Designing a minibinder against a Methylosinus multi-ubiquitin domain-containing protein

The site on this target, a multi-ubiquitin domain-containing protein from Methylosinus, poses a problem of mixed chemistry. Its strands and loops set nonpolar side chains among arginines, small polar residues and glycines. A binder has to cover the greasy surface without stranding nearby charges or backbone groups that would otherwise bond to water.

Target sequence: MESRIKLIDVDRPDEPLEVEVERVMESTLRVLVPNTVIRFELRRPSEDAPFEGAVGGRYFIFEPQPRASEPSASKIKTRRK

Starting design, a helical minibinder of 86 residues: NNENEIVSKKKFEEVMKLFEQLTRLLFKPEDEKKVKEFAETLRAAFKKGVTAKELLNKLTEFAKLIPSKETAEQFVETFRKLLARQ

Backbone model:
């Protein structure tokens, strides 16, 4: 995992937050807001789920990059009207 | 003492950039007026010649609006370190 990652704010997807990764565990990331001492954690329920976490009034998601050898699952989109 | 020195324009710009970044992170949109009003008080203080000690004191009083005591302490410590650097 990169030492710096971008977190997506679900309410402001055009304003990602760049953070430094301080600790990586199987289901937990601890991150640091650059140029500060503000830290928070993101967690995931499984290997296939994104990491999610909050700080202040904001909620963030991080999806680690998928492995290159994983087969693509077919996507079925149901279009309404 | 360094804390009694008037904050330079460059340092003040760094403070304001970080302040705006952090308050966007830590406060909800409905608090935006409160944050902007405080930002203007910081700018007014800078125009009159504010010391690092005075600026940190103002930021510490503002941090009381942050509900999490831990996050409020991290907020203040962040600015203390920024103001202590050359």
């Amino acid at each position: 995992m990169e030492s710096r990652i971008k977190l997506i704010d679900v309410d402001r997807p055009d304003e990602p937050l760049e953070v430094e990764v301080e600790r990586v565990m199987e289901s937990t990331l601890r991150v640091l807001v650059p140029n500060t001492v503000i830290r928070f954690e993101l967690r995931r329920p499984s290997e296939d789920a994104p990491f999610e976490g909050a700080v202040g009034g904001r909620y963030f998601i991080f999806e680690p990059q998928p492995r290159a050898s994983e087969p693509s699952a077919s996507k079925i989109k149901t279009r309404r009207k | 003492n360094n804390e009694n020195e008037i904050v330079s324009k460059k340092k003040f710009e760094e403070v304001m950039k970080l302040f705006e970044q952090l308050t966007r992170l830590l406060f909800k949109p409905e608090d935006e007026k409160k944050v902007k009003e405080f930002a203007e008080t910081l700018r007014a203080a800078f125009k009159k010649g504010v010391t690092a000690k005075e600026l940190l004191n103002k930021l510490t009083e503002f941090a009381k609006l942050i509900p999490s005591k831990e996050t409020a302490e991290q907020f203040v410590e962040t600015f203390r370190k920024l103001l202590a650097r050359q």

At the outset, the binder's first helix rests Leu22 against target Thr36 and Ile38, and Leu25 against target Val55 and Phe60. Binder Arg24 pairs with target Glu15 but lies near the like charge of target Arg12. On the binder's fourth helix, Gln74, Glu77, Thr78 and Lys81 gather around target Val37.

All structures and binding effects here are computed, not measured, and may be mistaken. Each variant is made by substitution in the binder, starting from the best design so far.

Variant 1. As a result of valine in place of Leu25, predicted affinity decreases. This first-helix side chain trades target Val55 and Phe60 for target Leu17 and Val33, while binder Leu26 gains a backbone hydrogen bond with target Gly57. Valine is shorter, and its new contacts apparently do not repay the lost reach. Leu25 stays.

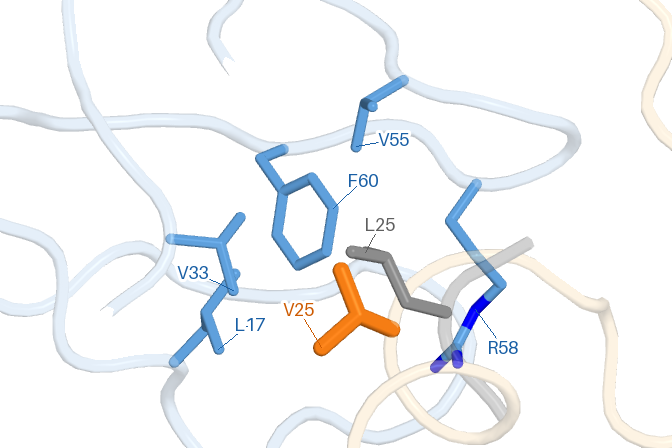
Valine (orange) in place of Leu25 (gray), with target Leu17, Val33, Val55, Arg58 and Phe60 in blue. Here and below, any dashes link polar atoms that lie close in one sampled model; the discussion ignores those that don't recur across predictions.

Variant 2. When it comes to serine in place of Thr78, on the fourth helix, modelled binding gets worse. Serine keeps the hydrogen bond to the backbone of target Val37 but loses the packing against target Thr36. Threonine's extra methyl group therefore seems to matter, and Thr78 is retained.

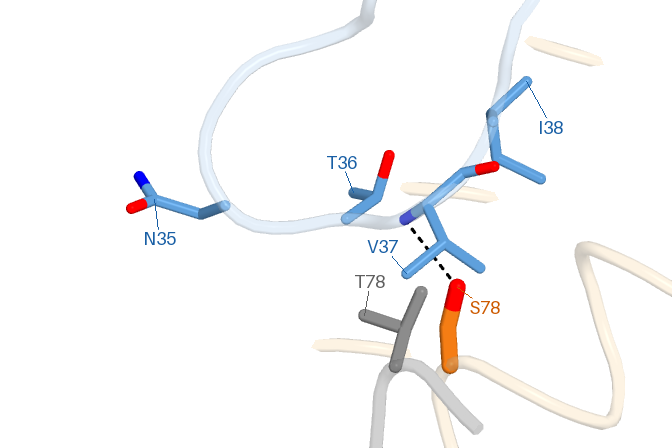
Serine in place of Thr78, beside target Asn35, Thr36, Val37 and Ile38.

Variant 3. The predicted affinity conferred by methionine in place of Thr78 trails that of the best design so far, which is still the starting sequence. The complex cannot be modelled reliably, so the new contacts are unknown. Methionine is longer and has no hydroxyl, plausibly a poor match for a position that bonds to the backbone of target Val37.

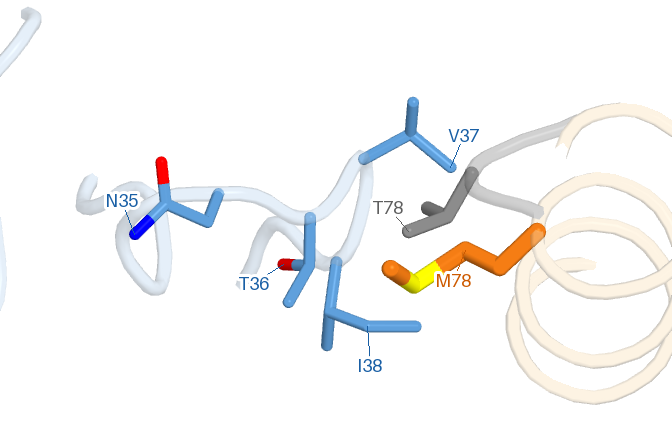
Methionine in place of Thr78, with the target loop from Asn35 to Ile38.

Variant 4. My reading of the prediction is that tyrosine in place of Leu26 and methionine in place of Gln74 together weaken binding greatly. Leu26, on the first helix, grazes target Ile38 and Val55 through Gly57, while Gln74 lies against target Val37 and Ile38. No dependable bound arrangement emerges afterward. The bulky ring, the missing amide or both could be responsible, and neither substitution is kept.

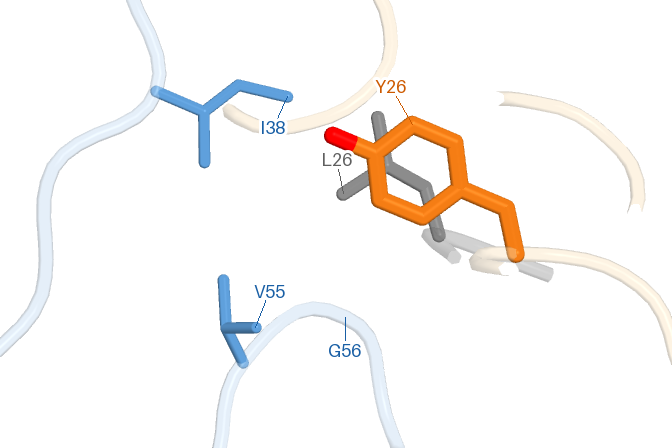
Tyrosine in place of Leu26, near target Ile38, Val55 and Gly56.

Variant 5. As a result of glutamine in place of Leu22 and arginine in place of Lys28, computed affinity falls sharply, and the binder's placement becomes uncertain. Lys28, in a loop, only brushes target Gly57, and arginine preserves its charge. Putting a polar amide where leucine covers target Thr36 and Ile38 seems the likelier cost, though the effects are not separated. Both are dropped.

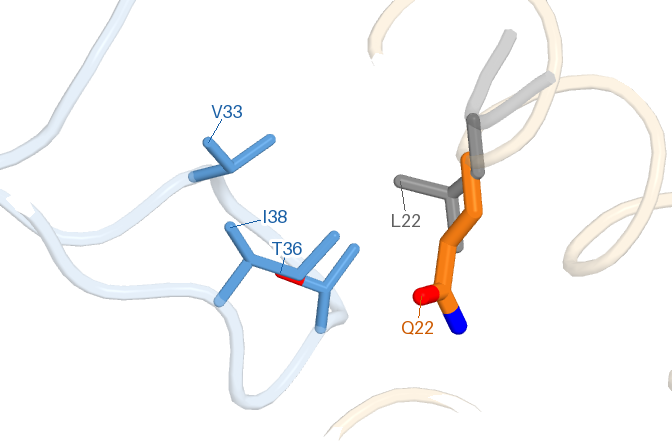
Glutamine in place of Leu22, facing target Val33, Thr36 and Ile38.

Variant 6. Now, with lysine in place of Glu40, predicted binding gets better. Neither residue holds a contact with the target from this second-helix position. Elsewhere, binder Leu26 gains a backbone hydrogen bond with target Gly57, but that bond also appears in variant 1, so the contacts do not fully explain why reversing this charge helps. Lys40 is carried forward.

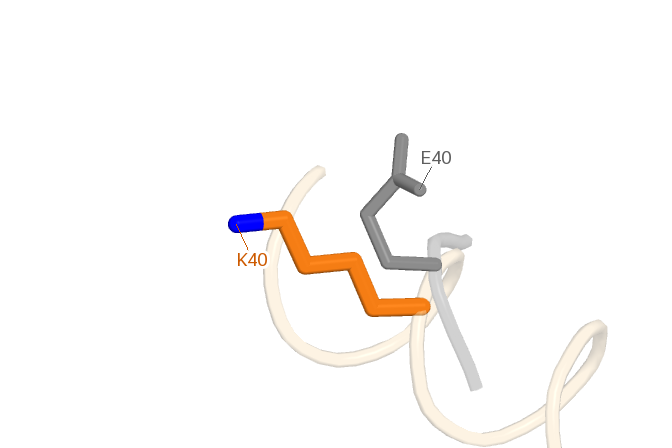
Lysine in place of Glu40, with no target residue close enough to draw.

Variant 7. The modelled affinity conferred by glycine in place of Phe46 and isoleucine in place of Phe62 exceeds that of the best design so far. These positions, on the second and third helices, engage the target neither before nor after. However, Pro67 in a binder loop now settles against target Gly56. Removing the aromatic rings may shift how the helices sit together. Both substitutions are kept and share the credit.

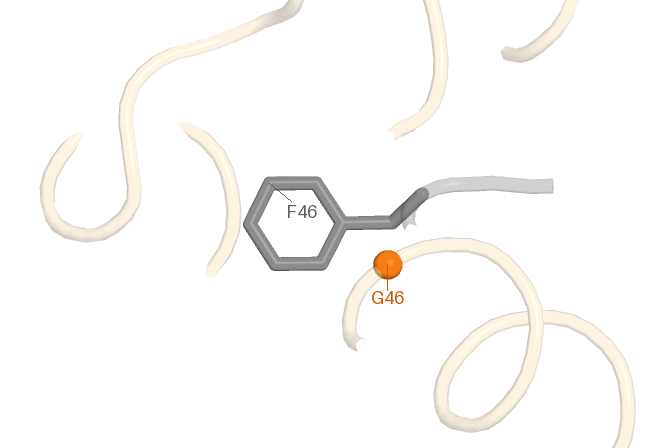
Glycine in place of Phe46, with no target residue within drawing range.

Variant 8. My expectation from the model is that glutamate in place of Lys34 and arginine in place of Glu37 leave binding about unchanged. These opposite charge reversals on the second helix preserve net charge, and neither position has a lasting target partner in either form. Binder Arg24 loses its backbone hydrogen bond to target Arg58 at no evident cost. The pair is not adopted.

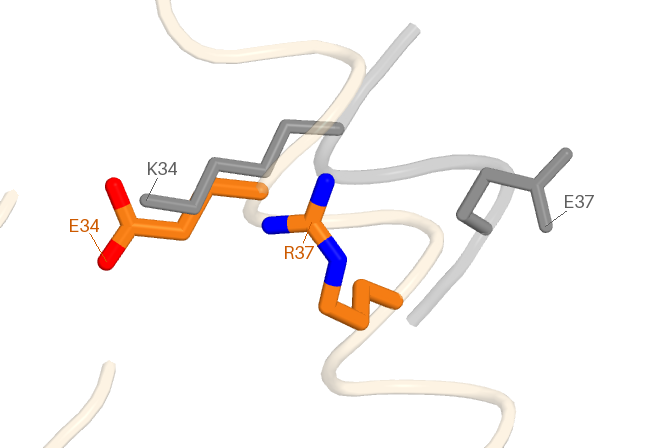
Glutamate in place of Lys34 and arginine in place of Glu37, with no target residue near enough to show.

Variant 9. As a result of phenylalanine in place of Leu18, threonine in place of Lys28, methionine in place of Gln74 and serine in place of Lys81, predicted affinity drops steeply. Beforehand, Leu18 meets target Thr36, Lys81 meets target Val37, and Lys28 has no regular partner. Gln74 lies on target Val37 and Ile38 and hydrogen-bonds to the backbone of target Arg39, a bond methionine's side chain is ill suited to replace. Without a trustworthy complex the cause stays unassigned, and the set is discarded.

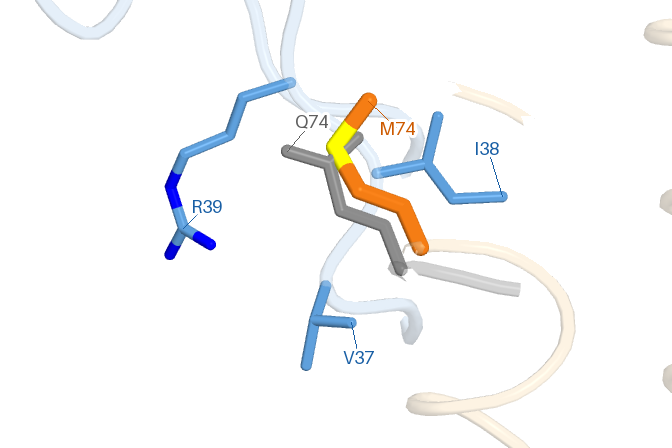
Methionine in place of Gln74, beside target Val37, Ile38 and Arg39.

Variant 10. When it comes to valine in place of Gln74 alone, modelled binding gets much worse, and the binder finds no convincing position. Valine is nonpolar like target Val37 and Ile38, but it is short and its side chain cannot bond to the backbone of target Arg39. Glutamine probably supplies both reach and a polar tip, and it stays.

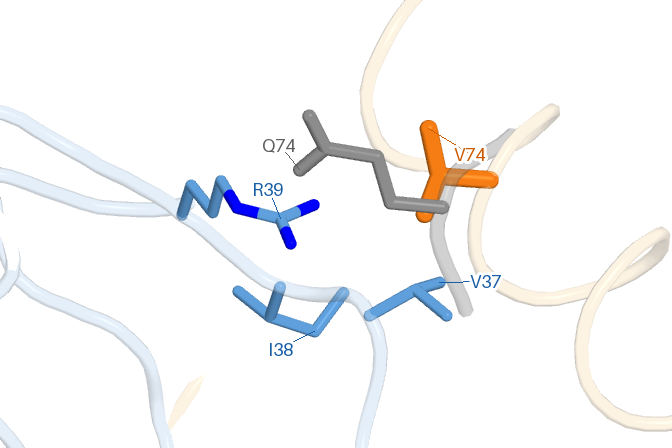
Valine in place of Gln74, with target Val37, Ile38 and Arg39.

Variant 11. The computed affinity conferred by asparagine in place of Leu26 and tyrosine in place of Pro67 falls far short of that of the best design so far. Leu26 leans on target Ile38 and shares a backbone hydrogen bond with target Gly57, while Pro67 sits on target Gly56. The new geometry is unresolved. Asparagine may forfeit nonpolar contact, and tyrosine may crowd the glycines or loosen the binder loop. Neither is retained.

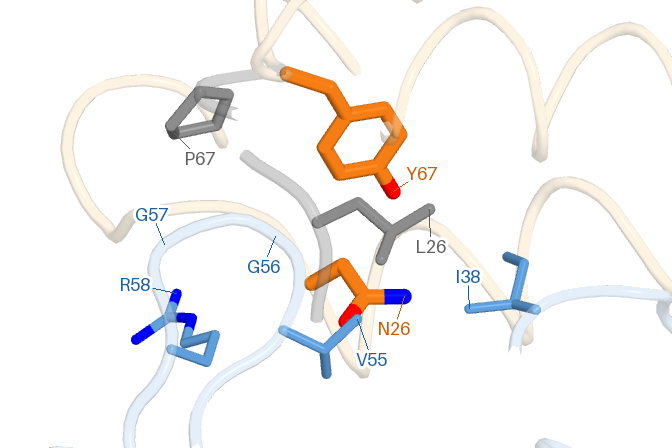
Asparagine in place of Leu26 and tyrosine in place of Pro67, with target Ile38 and Val55 through Arg58.

Variant 12. My reading is that arginine in place of Lys81 leaves predicted binding about where it was. Both residues lie against target Val37 from the fourth helix, presumably because each offers a run of methylene groups beneath a positive tip. Lys81 remains in the best design so far.

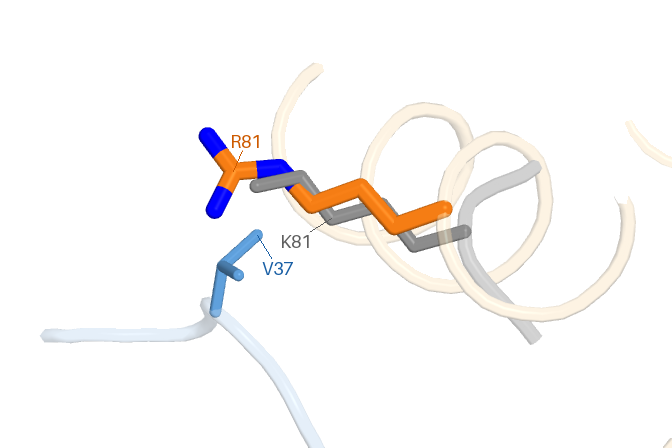
Arginine in place of Lys81, next to target Val37.

Variant 13. With histidine in place of Thr23 and alanine in place of Lys34, expected affinity roughly holds. These first- and second-helix positions make no persistent contact with the target before or after, which fits their tolerance of changed size and charge. Neither substitution goes forward.

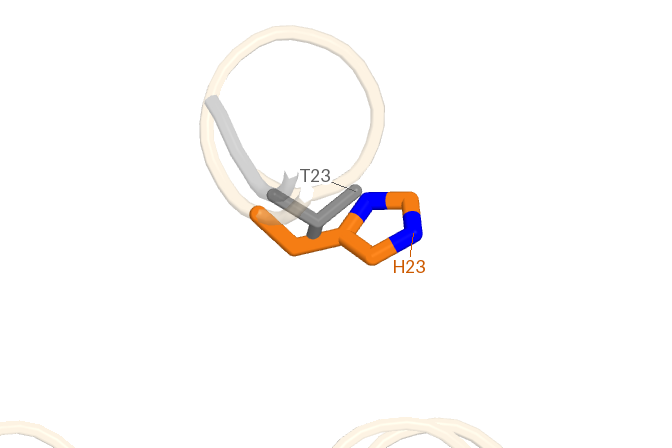
Histidine in place of Thr23, with no target residue close enough to appear.

Variant 14. Now, when it comes to phenylalanine in place of Glu3, lysine in place of Arg24, glutamate in place of Pro29 and isoleucine in place of Lys81, predicted binding gets better. Loop residue Glu29 exchanges proline's contact with target Arg58 for a salt bridge with target Arg12. Lys24 keeps the backbone hydrogen bond to target Arg58 but gives up the salt bridge with target Glu15. Ile81 only skims target Val37, and binder position 3 remains unengaged. The new charge pair is a plausible contributor, but no substitution is isolated. All four are carried forward.

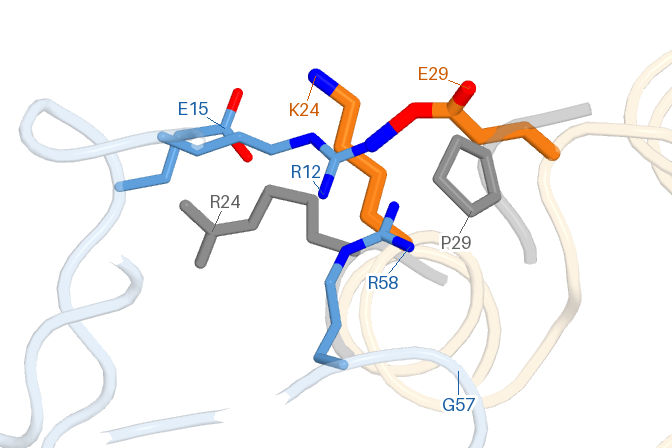
Lysine in place of Arg24 and glutamate in place of Pro29, with target Arg12, Glu15, Gly57 and Arg58.

Variant 15. The predicted affinity conferred by threonine in place of Leu22 trails that of the best design so far by a wide margin. Where leucine covers target Thr36 and Ile38, threonine makes only glancing contact with the former. Binder Leu26 picks up contact with target Ile38, but this seems not to compensate for a shorter, more polar side chain. Leu22 stays.

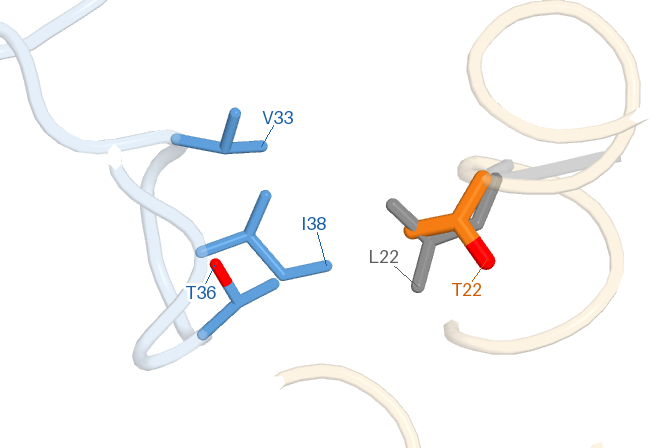
Threonine in place of Leu22, near target Val33, Thr36 and Ile38.

Variant 16. My guess from the model is that histidine in place of Thr78 weakens binding severely. Histidine keeps the hydrogen bond to the backbone of target Val37 and presses against that residue and target Thr36. Binder Leu26 gains contacts with target Ile38 and Gly57, and binder Pro67 also reaches that glycine. Yet binder Leu22 loses target Thr36 and Ile38, and binder Gln74 loses target Val37. The ring appears to fit at its neighbours' expense, so Thr78 is kept.

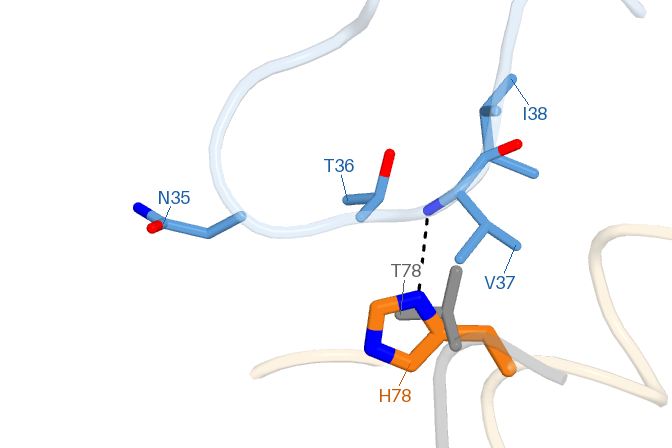
Histidine in place of Thr78, with target Asn35, Thr36, Val37 and Ile38.

Variant 17. As a result of threonine in place of Pro67, tyrosine in place of Gln74, leucine in place of Phe75 and phenylalanine in place of Thr78, computed affinity decreases greatly. No credible complex is obtained. Beforehand, Pro67 rests on target Gly56, Phe75 lightly meets target Ile38, and Gln74 and Thr78 bond to the target backbone at Arg39 and Val37. Large rings at those bonding positions may obstruct the fourth helix's approach, though any of the four could contribute. None is kept.

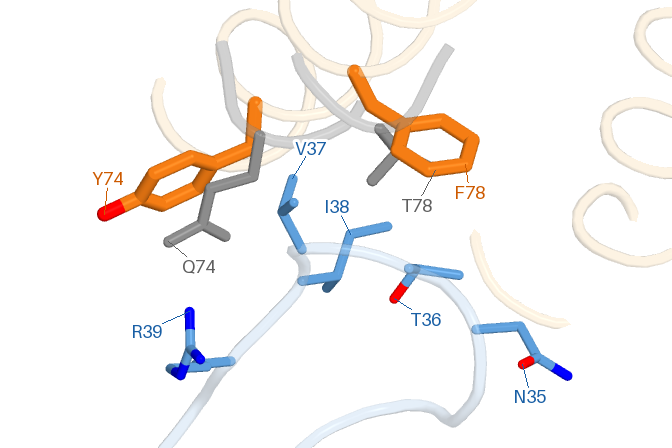
Phenylalanine in place of Thr78 and tyrosine in place of Gln74, along target Asn35 through Arg39.

Variant 18. When it comes to methionine in place of Leu22, modelled binding gets worse. Methionine still covers target Thr36 and Ile38, and binder Leu26 gains contact with the latter, so the contacts alone do not explain the decline. The loss is milder than with threonine, suggesting that nonpolar reach helps and that leucine's branched, less flexible shape helps further. Leu22 is retained.

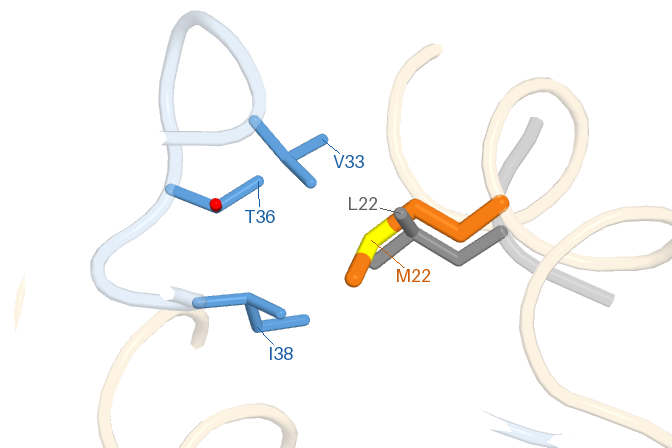
Methionine in place of Leu22, beside target Val33, Thr36 and Ile38.

Variant 19. The predicted affinity conferred by arginine in place of Lys24, lysine in place of Ala44, asparagine in place of Thr78 and glutamate in place of Ile81 lies far below that of the best design so far. Arg24 regains the salt bridge with target Glu15, but sits near positive target Arg12 and lacks the bond to target Arg58. Binder position 44 stays out of contact, and position 81 still only grazes target Val37. Asn78 keeps the hydrogen bond and touches target Thr36 and Val37, while binder Pro67 gains target Gly57. However, binder Leu22 loses target Thr36 and Ile38, and binder Leu25 loses its backbone bond with target Gly57. The resemblance to variant 16 casts suspicion on Asn78 without isolating it. The set is rejected.

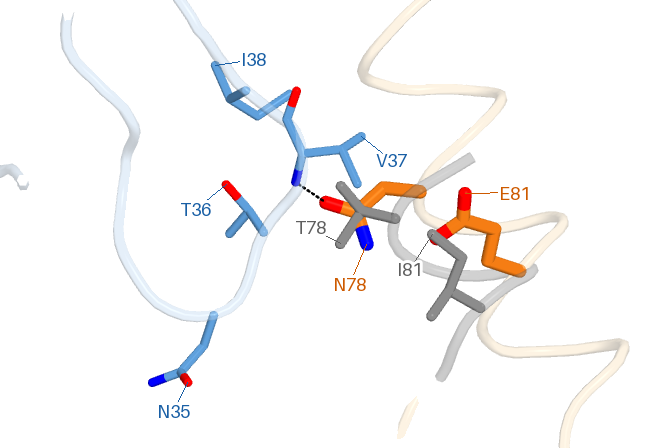
Asparagine in place of Thr78 and glutamate in place of Ile81, with target Asn35 through Ile38.

The best design overall is variant 14, which has a confidently modelled interface and is predicted to bind far better than the start. Its new residues are Phe3, Lys24, Glu29, Lys40, Gly46, Ile62 and Ile81.

Final sequence: NNFNEIVSKKKFEEVMKLFEQLTKLLFKEEDEKKVKEFAKTLRAAGKKGVTAKELLNKLTEIAKLIPSKETAEQFVETFRILLARQ

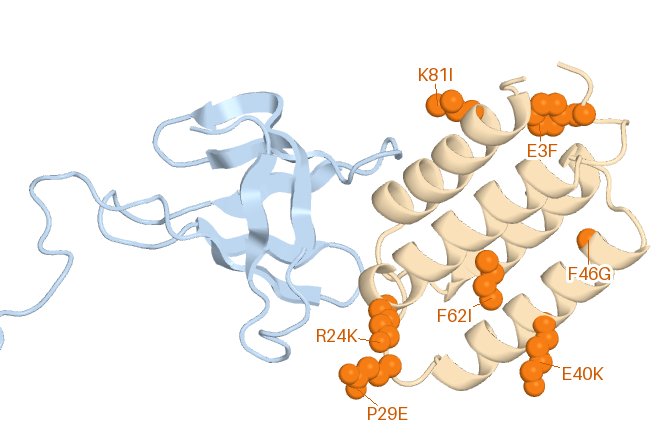
The whole final complex, with the target pale blue, the binder pale orange and side chains that differ from the start as orange spheres.

The predictions favor a binder that holds the target's Thr36 to Ile38 loop with two helices. On the first helix, they favor leucine at position 22, against target Thr36 and Ile38. They also favor leucine at 25, which in the final design reaches target Leu17, Val33, Val55, Arg58 and Phe60 and shares a backbone hydrogen bond with target Gly57. On the fourth helix, the preferred residues combine packing with hydrogen bonds to the target backbone: a long amide, Gln74, for target Arg39, and a compact, branched alcohol, Thr78, for target Val37.

Around this core, binder Glu77 lies against target Val37, binder Pro67 rests on target Gly56, binder Lys24 bonds through its backbone to target Arg58, and binder Glu29 offers a negative charge to target Arg12. The separate worth of these contacts is untested. Binder position 81 tolerates some variety, and substitutions away from the interface can also improve predicted binding.

The predictions argue against shortening either leucine, making binder position 22 polar or more flexible, removing the amide at 74, or putting anything smaller or bulkier than threonine at 78. They also disfavor a side chain that gains contacts of its own while its neighbours lose their hold on the target loop.